Mutating an antibody Fv against an anti-sigma regulatory factor

The target is the anti-sigma regulatory factor of Actinokineospora globicatena.

Target sequence: MELRVDASHSQLPLVRTVSAAVAMRRDYDIDSIADLRLLVDEACAMLLGRAVPFGTLEVRLQVAEGGVLVRCVVPVLDEVPLERSGLGWTLVSSLAEWVRDEVRPGPVFSELVIEFGMANRTGQE

Starting Fv, with VH and VL each numbered sequentially: VH: EVQLVESGGALVQPGRSLRLSCAASGFTFSEYWMHWVRQAPGKGLEWVSGITSKGNTPGYADSVKGRFTISRDNAKNSLYLQVNSLRAEDTALYYCVKDRRKSTSSSSDYEYYAYWGQGTLVTVSS VL: DIVMTQFPLSLPVTPGEPASISCRSSQSLSDISDKNRPDWYLQKPGQSPQLLIYLASKRASGVPDRFSGSGSGTDFTLKISRVEAEDVGVYYCMQNLWWLTFGQGTRLEIK

Computed backbone of the complex, before any changes:
């Protein structure tokens, strides 16, 4: 599943709602859904402060056998890596089973990416 | 340099239990996912169980769910499989497998190598 | 659970001729980063499995260039351009989106 919205904080409620719906359709428990919403919200918030004006926030979600995979992307003006010492990074890295970041070249702007995988505590039952 | 040494395989009667162990060296054990994969004589490879780097999120194949328990001790660089209520169909060579995936990485890093041990043989016979 | 299905299960080949092995998954193996996640293994007689191809198409270190992988989504192929006697063994495709699932194996034999 892929969502593309304006890279603004006003779009975060929609992103959280879509993310929760993905987990609910796979029978995740209430705590896992809350954790996914928190992870997505924080990951996107870290990117939004770096997004170019009028940029697009891309969020992809994929349900795998043991958990859910998420990729968040915004266009950026510079190639400065994502800050890993902040509270946002600490929260994402502690709740997710894995986290990865990158800065990629793009045709006009570089792209700042954060990806993570969150385990499904239902263990798929 | 990477070494995975399995132990604990034996000949046992149905209904008995064993604890399989895997001693890991040559890499930062706590950063990688680990698996058990088995192979019955003359048969194909079957994933049995996996465990993430933090050790709190295991997965199991349906054929062993409820009977087998995977665990890890990151301080001892060791992976374990408790195999309970053994059946004839559990007879196999059990491999310890290092996954290519890490808990934290850069985008340009992708895992090049999965490593396999030599296996430990479990034989379940009455 | 993801099911991996291999065809054929047995593949007798004359040395010097090409070989092709197919693998089909019950669901897409394209991951969140647009990478396809089958790996291919060869198990030679009496040995542990060894990685041949990762991420559908990338050769592992030391693997000869006569081995190639291709495909996307649910359909993947391993090709050997000219089979040699040392290529005998069982070939497995494996998915690794989160946990692992192996195909049934394809036994390659010299006829």
């Amino acid at each position: 599943m892929e969502l593309r919205v304006d890279a603004s904080h006003s779009q975060l409620p929609l992103v959280r709602t879509v993310s929760a719906a993905v987990a609910m359709r796979r029978d995740y428990d209430i705590d896992s859904i809350a954790d996914l919403r928190l992870l997505v919200d924080e990951a996107c918030a870290m990117l939004l402060g770096r997004a170019v004006p009028f940029g697009t926030l891309e969020v992809r979600l994929q349900v795998a056998e043991g958990g859910v995979l998420v990729r968040c992307v915004v266009p950026v003006l510079d190639e400065v890596p994502l800050e890993r010492s902040g509270l946002g990074w600490t929260l994402v890295s502690s709740l997710a089973e894995w986290v990865r970041d990158e800065v990629r070249p793009g045709p006009v702007f570089s792209e700042l990416v954060i990806e993570f995988g969150m385990a499904n505590r239902t263990g798929q039952e | 340099e990477v070494q995975l040494v399995e132990s604990g395989g034996a000949l046992v009667q149905p209904g008995r239990s064993l604890r399989l162990s895997c001693a890991a060296s040559g890499f930062t054990f706590s950063e990688y996912w680990m698996h058990w994969v088995r192979q019955a004589p003359g048969k194909g490879l079957e994933w049995v169980s996996g465990i993430t780097s933090k050790g709190n999120t295991p997965g199991y194949a349906d054929s062993v769910k409820g009977r087998f328990t995977i665990s890890r001790d990151n301080a001892k660089n060791s992976l374990y499989l408790q195999v309970n209520s053994l059946r004839a169909e559990d007879t196999a060579l059990y491999y310890c497998v290092k996954d290519r995936r890490k808990s934290t990485s850069s985008s340009s890093d992708y895992e090049y190598y999965a490593y396999w041990g030599q296996g430990t043989l479990v034989t379940v016979s009455s | 659970d993801i099911v991996m299905t291999q065809f054929p299960l047995s593949l007798p080949v004359t040395p010097g001729e090409p070989a092709s092995i197919s693998c089909r998954s019950s669901q897409s193996l394209s991951d969140i980063s647009d990478k396809n996640r089958p790996d291919w293994y060869l198990q030679k007689p009496g040995q542990s499995p060894q990685l041949l191809i990762y991420l559908a198409s990338k050769r592992a270190s030391g693997v000869p260039d006569r081995f190639s992988g291709s495909g996307s989504g649910t359909d993947f192929t391993l090709k050997i351009s000219r089979v040699e006697a040392e290529d005998v063994g069982v070939y497995y495709c494996m998915q690794n989106l989160w946990w692992l699932t192996f195909g049934q194996g394809t036994r390659l034999e010299i006829k």

Every structure and binding effect described here is computed, and none is measured.

1. VH S105, in CDR-H3, grazes target R84, V99, R100 and D101. Does VH S105A do anything to binding? Prediction: not really, it is neutral. The alanine's backbone hydrogen-bonds to target R84 and V99. Such bonds need no particular side chain, so the serine hydroxyl seems dispensable. The starting design remains the reference, the best so far.

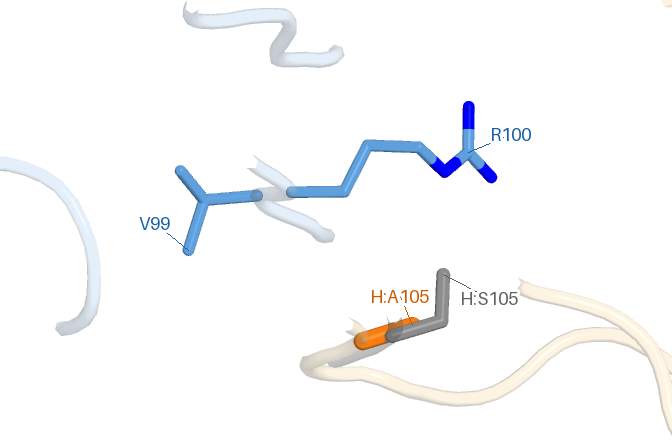
VH S105A beside target V99 and R100, with the old side chain gray, the new one orange and target residues blue. These views use one predicted model apiece and draw its polar contacts as dashes; the discussion ignores those that don't recur across predictions.

2. VH S103, also in CDR-H3, hydrogen-bonds backbone to backbone with target V99. True or false: VH S103L weakens binding? Prediction: false, binding barely shifts. Leucine preserves the bond, and neighboring VH T104 settles against target V99. The main chain probably does the work here. The mutation is not kept.

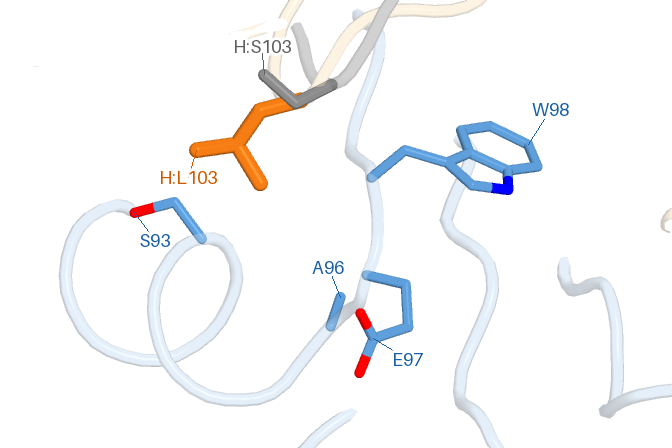
VH S103L near target S93, A96, E97 and W98.

3. VH T104 brushes target R84, W89 and V99. VL I32, in CDR-L1, lies against target R60, Q62, L69, V70 and R71, its backbone bonded to R60 and Q62. What consequence does VH T104V/VL I32V have? Prediction: binding becomes stronger, and this design becomes the reference. VH V104 remains peripheral, while VL V32 keeps the backbone bonds and trades target V70 for L61. VL W98 gains a hydrogen bond to the backbone of target G66, and VH T57 loses its bond to target E97. The shorter VL side chain may fit the target's strands more comfortably, but neither mutation is tested alone.

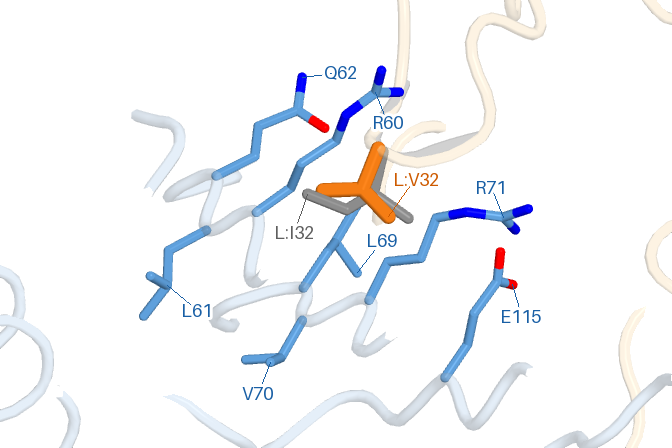
VL I32V among target R60, L61, Q62, L69, V70 and R71.

4. VH V104 only skims target R84, W89 and V99, while the backbone of VH S105 now bonds to R84 and V99. What is your call on VH V104S/S105E: keep, cut or indifferent? Prediction: indifferent, binding is flat, so the reference stays. The serine just reaches target V99, and the glutamate loses the backbone bonds without forming a salt bridge to either nearby arginine. This stretch of CDR-H3 appears forgiving.

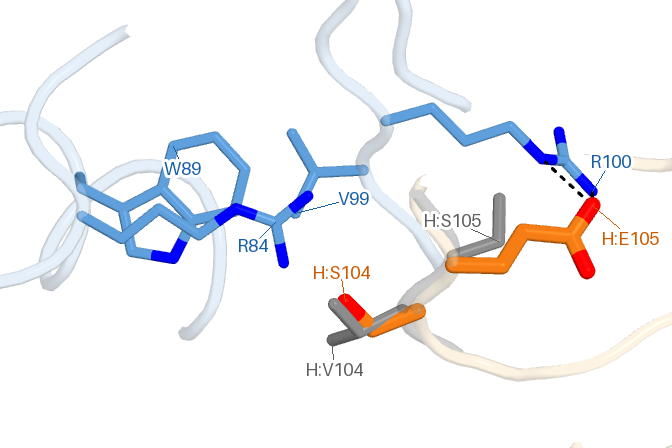
VH V104S/S105E near target R84, W89, V99 and R100.

5. VL S33 hydrogen-bonds to target R71 and E115. VL W98, in CDR-L3, spreads across target E65 to G67, L69, E97, W98 and G117 to A119, and bonds to the G66 backbone. Could you tell me whether VL S33G/W98S improves affinity? Prediction: no, affinity drops sharply, and the pair is discarded. Glycine loses the hydrogen bonds, the new serine rests only against target A64, and VH W33 parts from target W98. A glycine-rich surface lets a flat ring lie close, so removing the tryptophan is plausibly costly, though the two losses cannot be separated here.

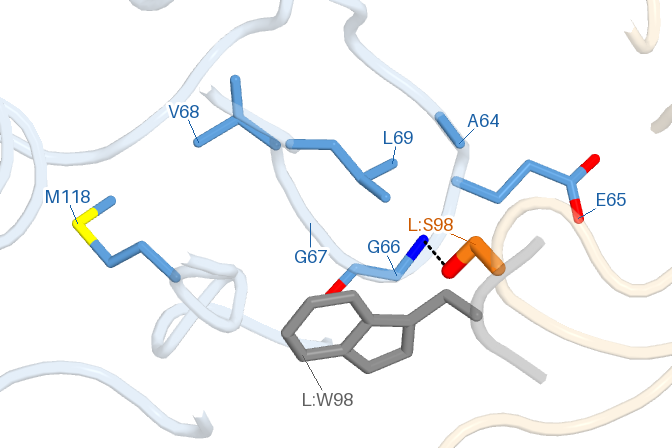
VL W98S beside target A64, E65, G66, G67, L69 and M118.

6. VH S103 pairs with the backbone of target V99, and VH S107 lightly touches target R100, D101 and E102. Does VH S103K/S107G change binding at all? Prediction: not really, it is neutral. Lysine keeps the V99 bond and adds bonds to the backbone of target S93 and A96, while glycine pairs with the D101 backbone. However, VH K54 loses its own bonds to S93 and A96, so one lysine may simply replace another. Neither mutation is kept.

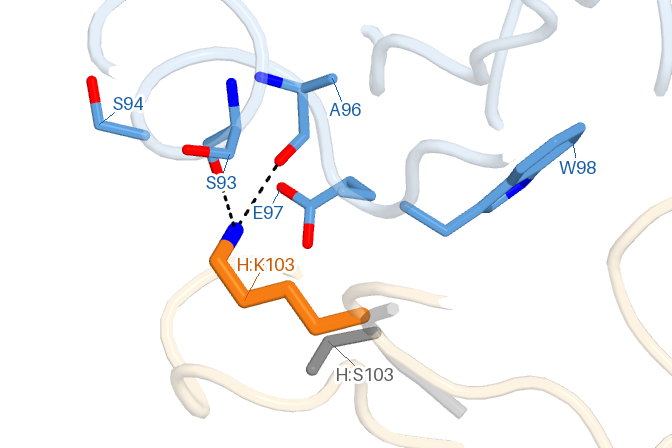
VH S103K near target S93, S94, A96, E97 and W98.

7. VH S103 still holds target V99 through its backbone. True or false: VH S103L weakens the current reference? Prediction: false, binding hardly moves, and serine stays. The backbone bond survives again. VH T57 regains its bond to target E97 and VL W98 loses touch with target W98, shifts that apparently matter little overall.

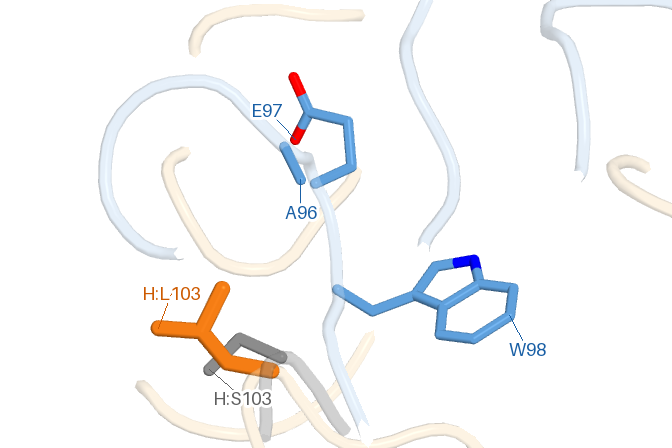
VH S103L beside target A96, E97 and W98.

8. VL L29, in CDR-L1, has no lasting contact with the target. What does VL L29V do to binding? Prediction: essentially nothing, so it is not adopted. Valine makes no lasting contact either. Exchanging hydrophobic residues off the contact surface probably leaves the loop's working shape intact.

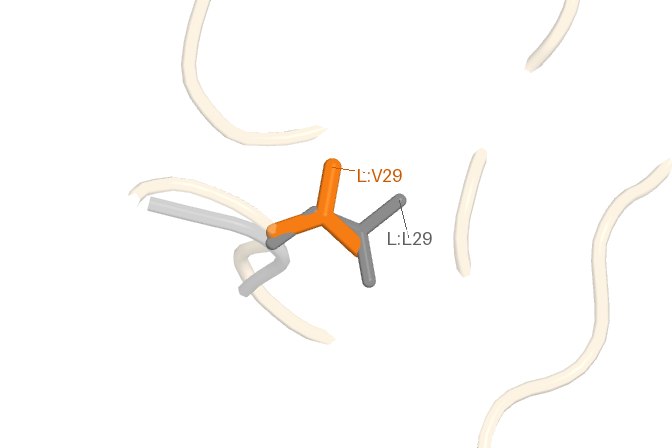
VL L29V, with no target residue close enough to draw.

9. VH S103 offers its backbone to target V99. Is VH S103A a keep, a cut or a matter of indifference? Prediction: indifferent, binding is flat and the reference stands. Alanine makes the same bond as serine, leucine and lysine, which suggests that neither size nor charge counts for much here.

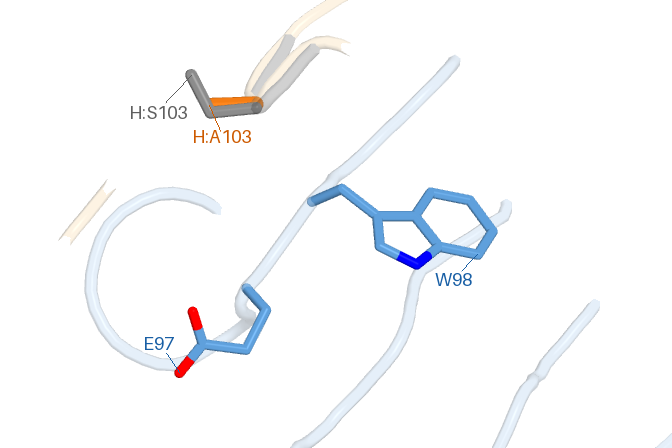
VH S103A beside target E97 and W98.

10. VL D31, in CDR-L1, makes only glancing contact with target Q62 and L69. Would you say VL D31F improves affinity? Prediction: yes, affinity improves, and this design becomes the reference. Phenylalanine lies against target M1, E2 and R60, and its backbone takes over the R60 hydrogen bond from VL V32. VL Q27 and S28 now bond to target Q62 in place of VL S30. The ring probably helps by covering methionine and the nonpolar stems of the charged side chains, a surface poorly suited to aspartate.

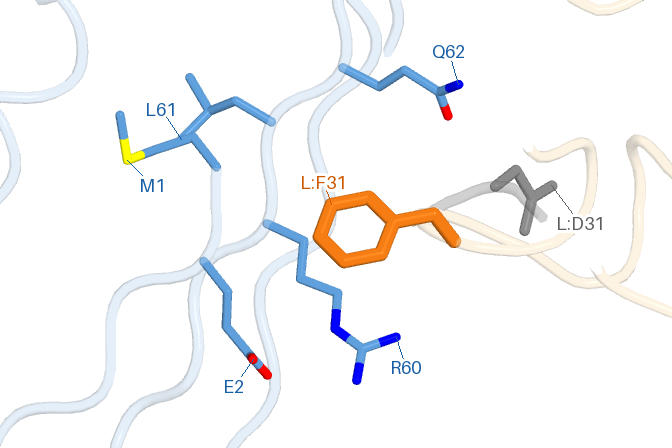
VL D31F near target M1, E2, R60, L61 and Q62, with the old binder laid onto the new pose.

11. The backbone of VH S105 bonds to target R84, V99 and D101, whereas VL S30 now has no stable target contact. Does VH S105A/VL S30L affect binding? Prediction: yes, it weakens it, and the pair is dropped. Alanine retains those bonds, and leucine only grazes target R60. Since VH S105A was neutral in step 1, suspicion falls on the leucine, although its contacts do not explain the loss.

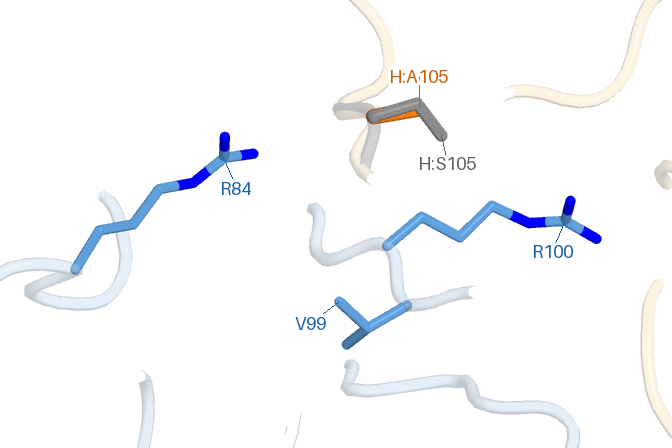
VH S105A beside target R84, V99 and R100.

12. VH S105 has those same backbone bonds, and VH S107 brushes target D101 and E102. True or false: VH S105A/S107G makes a weaker binder? Prediction: false, binding barely shifts, and the reference is unchanged. Alanine preserves the bonds and glycine adds a backbone pairing with target D101. Neither hydroxyl seems necessary, and the added bond brings no evident benefit.

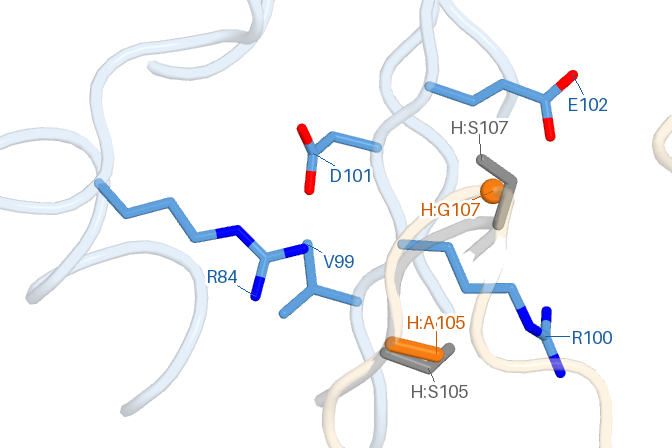
VH S105A/S107G along target R84, V99, R100, D101 and E102.

13. VH S107 sits loosely by target D101 and E102, and VL S30 stays clear of the target. What consequence does VH S107G/VL S30L have? Prediction: binding becomes weaker, so both serines stay. Glycine again pairs with target D101, and leucine finds no lasting partner. Steps 11 and 13 share VL S30L, and their other mutations are harmless together in step 12. Leucine is thus the likely cause, perhaps by disturbing CDR-L1 next to VL F31.

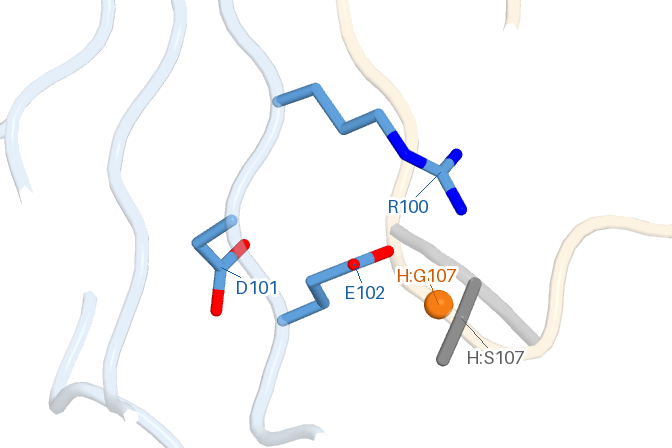
VH S107G beside target R100, D101 and E102.

14. VL V32 nestles among target R60, L61, Q62, L69, V70 and R71. What is your call on VL V32F: keep, cut or indifferent? Prediction: cut, binding worsens greatly. The ring leaves target R60 to Q62 and lies against L69 to R71, W98 and E115. Neighboring VL F31 loses target M1 and its backbone bond to R60. A site that accepts valine or isoleucine seems too tight for phenylalanine, which likely displaces the loop.

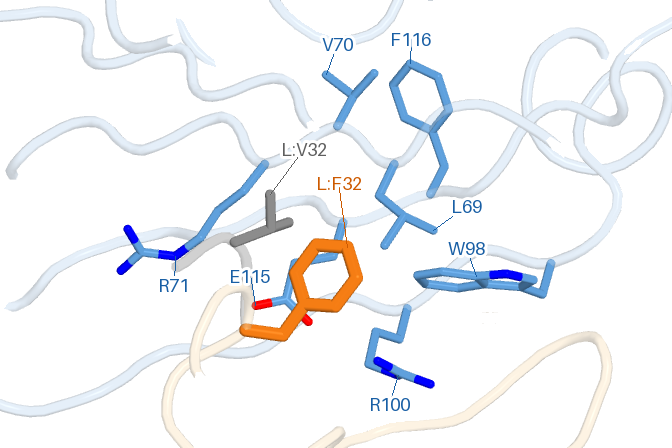
VL V32F among target L69, V70, R71, W98, R100 and E115.

15. VH S103 pairs with target V99, while VL P38, in CDR-L1, has no persistent target contact. Could you tell me whether VH S103L/VL P38L improves affinity? Prediction: no, affinity is steady, and neither is adopted. The VH leucine keeps the backbone bond, and the VL leucine stays off the target. VL D34 gains a salt bridge to target R104 but also approaches the like-charged E102, and VL S33 loses its bond to target E115. These changes may offset one another.

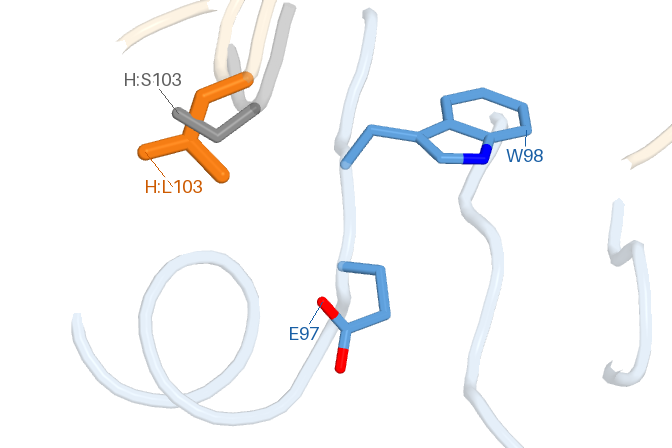
VH S103L beside target E97 and W98.

16. VH S103 has its usual bond to target V99, and VH A114, at the base of CDR-H3, has no regular target contact. Does VH S103L/A114L do anything to binding? Prediction: not really, it is neutral, and the reference holds. The backbone bond persists and VH L114 remains off the target. VH W33, R101 and V104 pick up contacts with target E97, W98 and W89 respectively, apparently too little to make a difference.

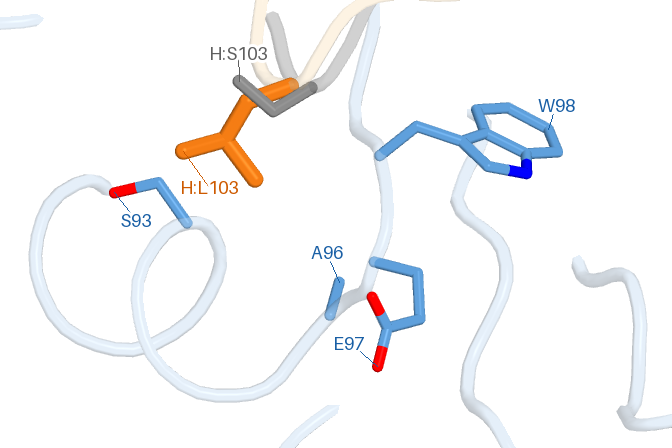
VH S103L near target S93, A96, E97 and W98.

17. VL W98 covers target G66, G67, E97, W98 and G117 to A119, and hydrogen-bonds to the G66 backbone. True or false: VL W98F weakens binding? Prediction: true, it becomes weaker, so tryptophan stays. Phenylalanine still covers target G66, G67, M118 and A119, but loses the other contacts and the hydrogen bond. Together with step 5, this suggests that the site needs the breadth of the indole ring, and perhaps its NH donor.

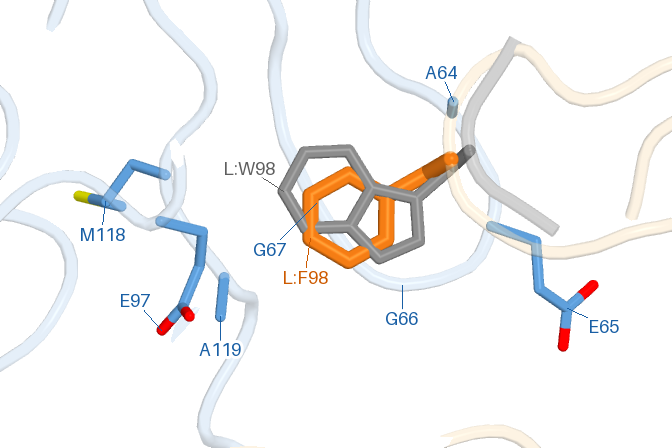
VL W98F beside target G66, G67, E97, M118 and A119.

The best design overall comes from step 10 and carries VH T104V/VL D31F/VL I32V. It is predicted to bind far better than the starting Fv, with a confidently modelled interface.

Final sequence: VH: EVQLVESGGALVQPGRSLRLSCAASGFTFSEYWMHWVRQAPGKGLEWVSGITSKGNTPGYADSVKGRFTISRDNAKNSLYLQVNSLRAEDTALYYCVKDRRKSVSSSSDYEYYAYWGQGTLVTVSS VL: DIVMTQFPLSLPVTPGEPASISCRSSQSLSFVSDKNRPDWYLQKPGQSPQLLIYLASKRASGVPDRFSGSGSGTDFTLKISRVEAEDVGVYYCMQNLWWLTFGQGTRLEIK

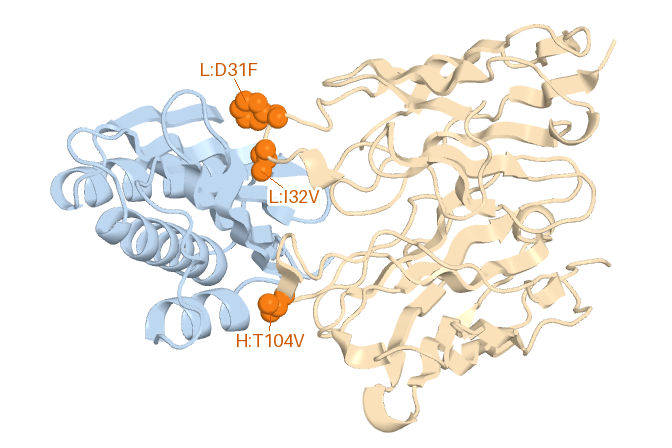
The whole final complex, with the target pale blue, the binder pale orange and side chains that differ from the start as orange spheres.

The predictions favor a binder with closely fitted VL side chains: an aromatic ring at VL 31 over target M1, E2 and R60, a compact aliphatic residue at VL 32 between target R60 to Q62 and L69 to R71, and tryptophan at VL 98 across target G66, G67 and G117 to A119. They disfavor a bulky ring at VL 32, a smaller residue at VL 98 and, by inference, leucine at VL 30. The VL S33 bond to target E115 may help, but its value is not isolated.

On the VH side, CDR-H3 meets target V99 and D101 mainly through its backbone, and the predictions show little preference among the side chains tried at VH 103, 104, 105 and 107. VH W33 rests against target W98, T52 and T57 bond to target E97, and K54 bonds to the backbone of target S93, S94 and A96. Those VH residues are never mutated, so their importance remains untested.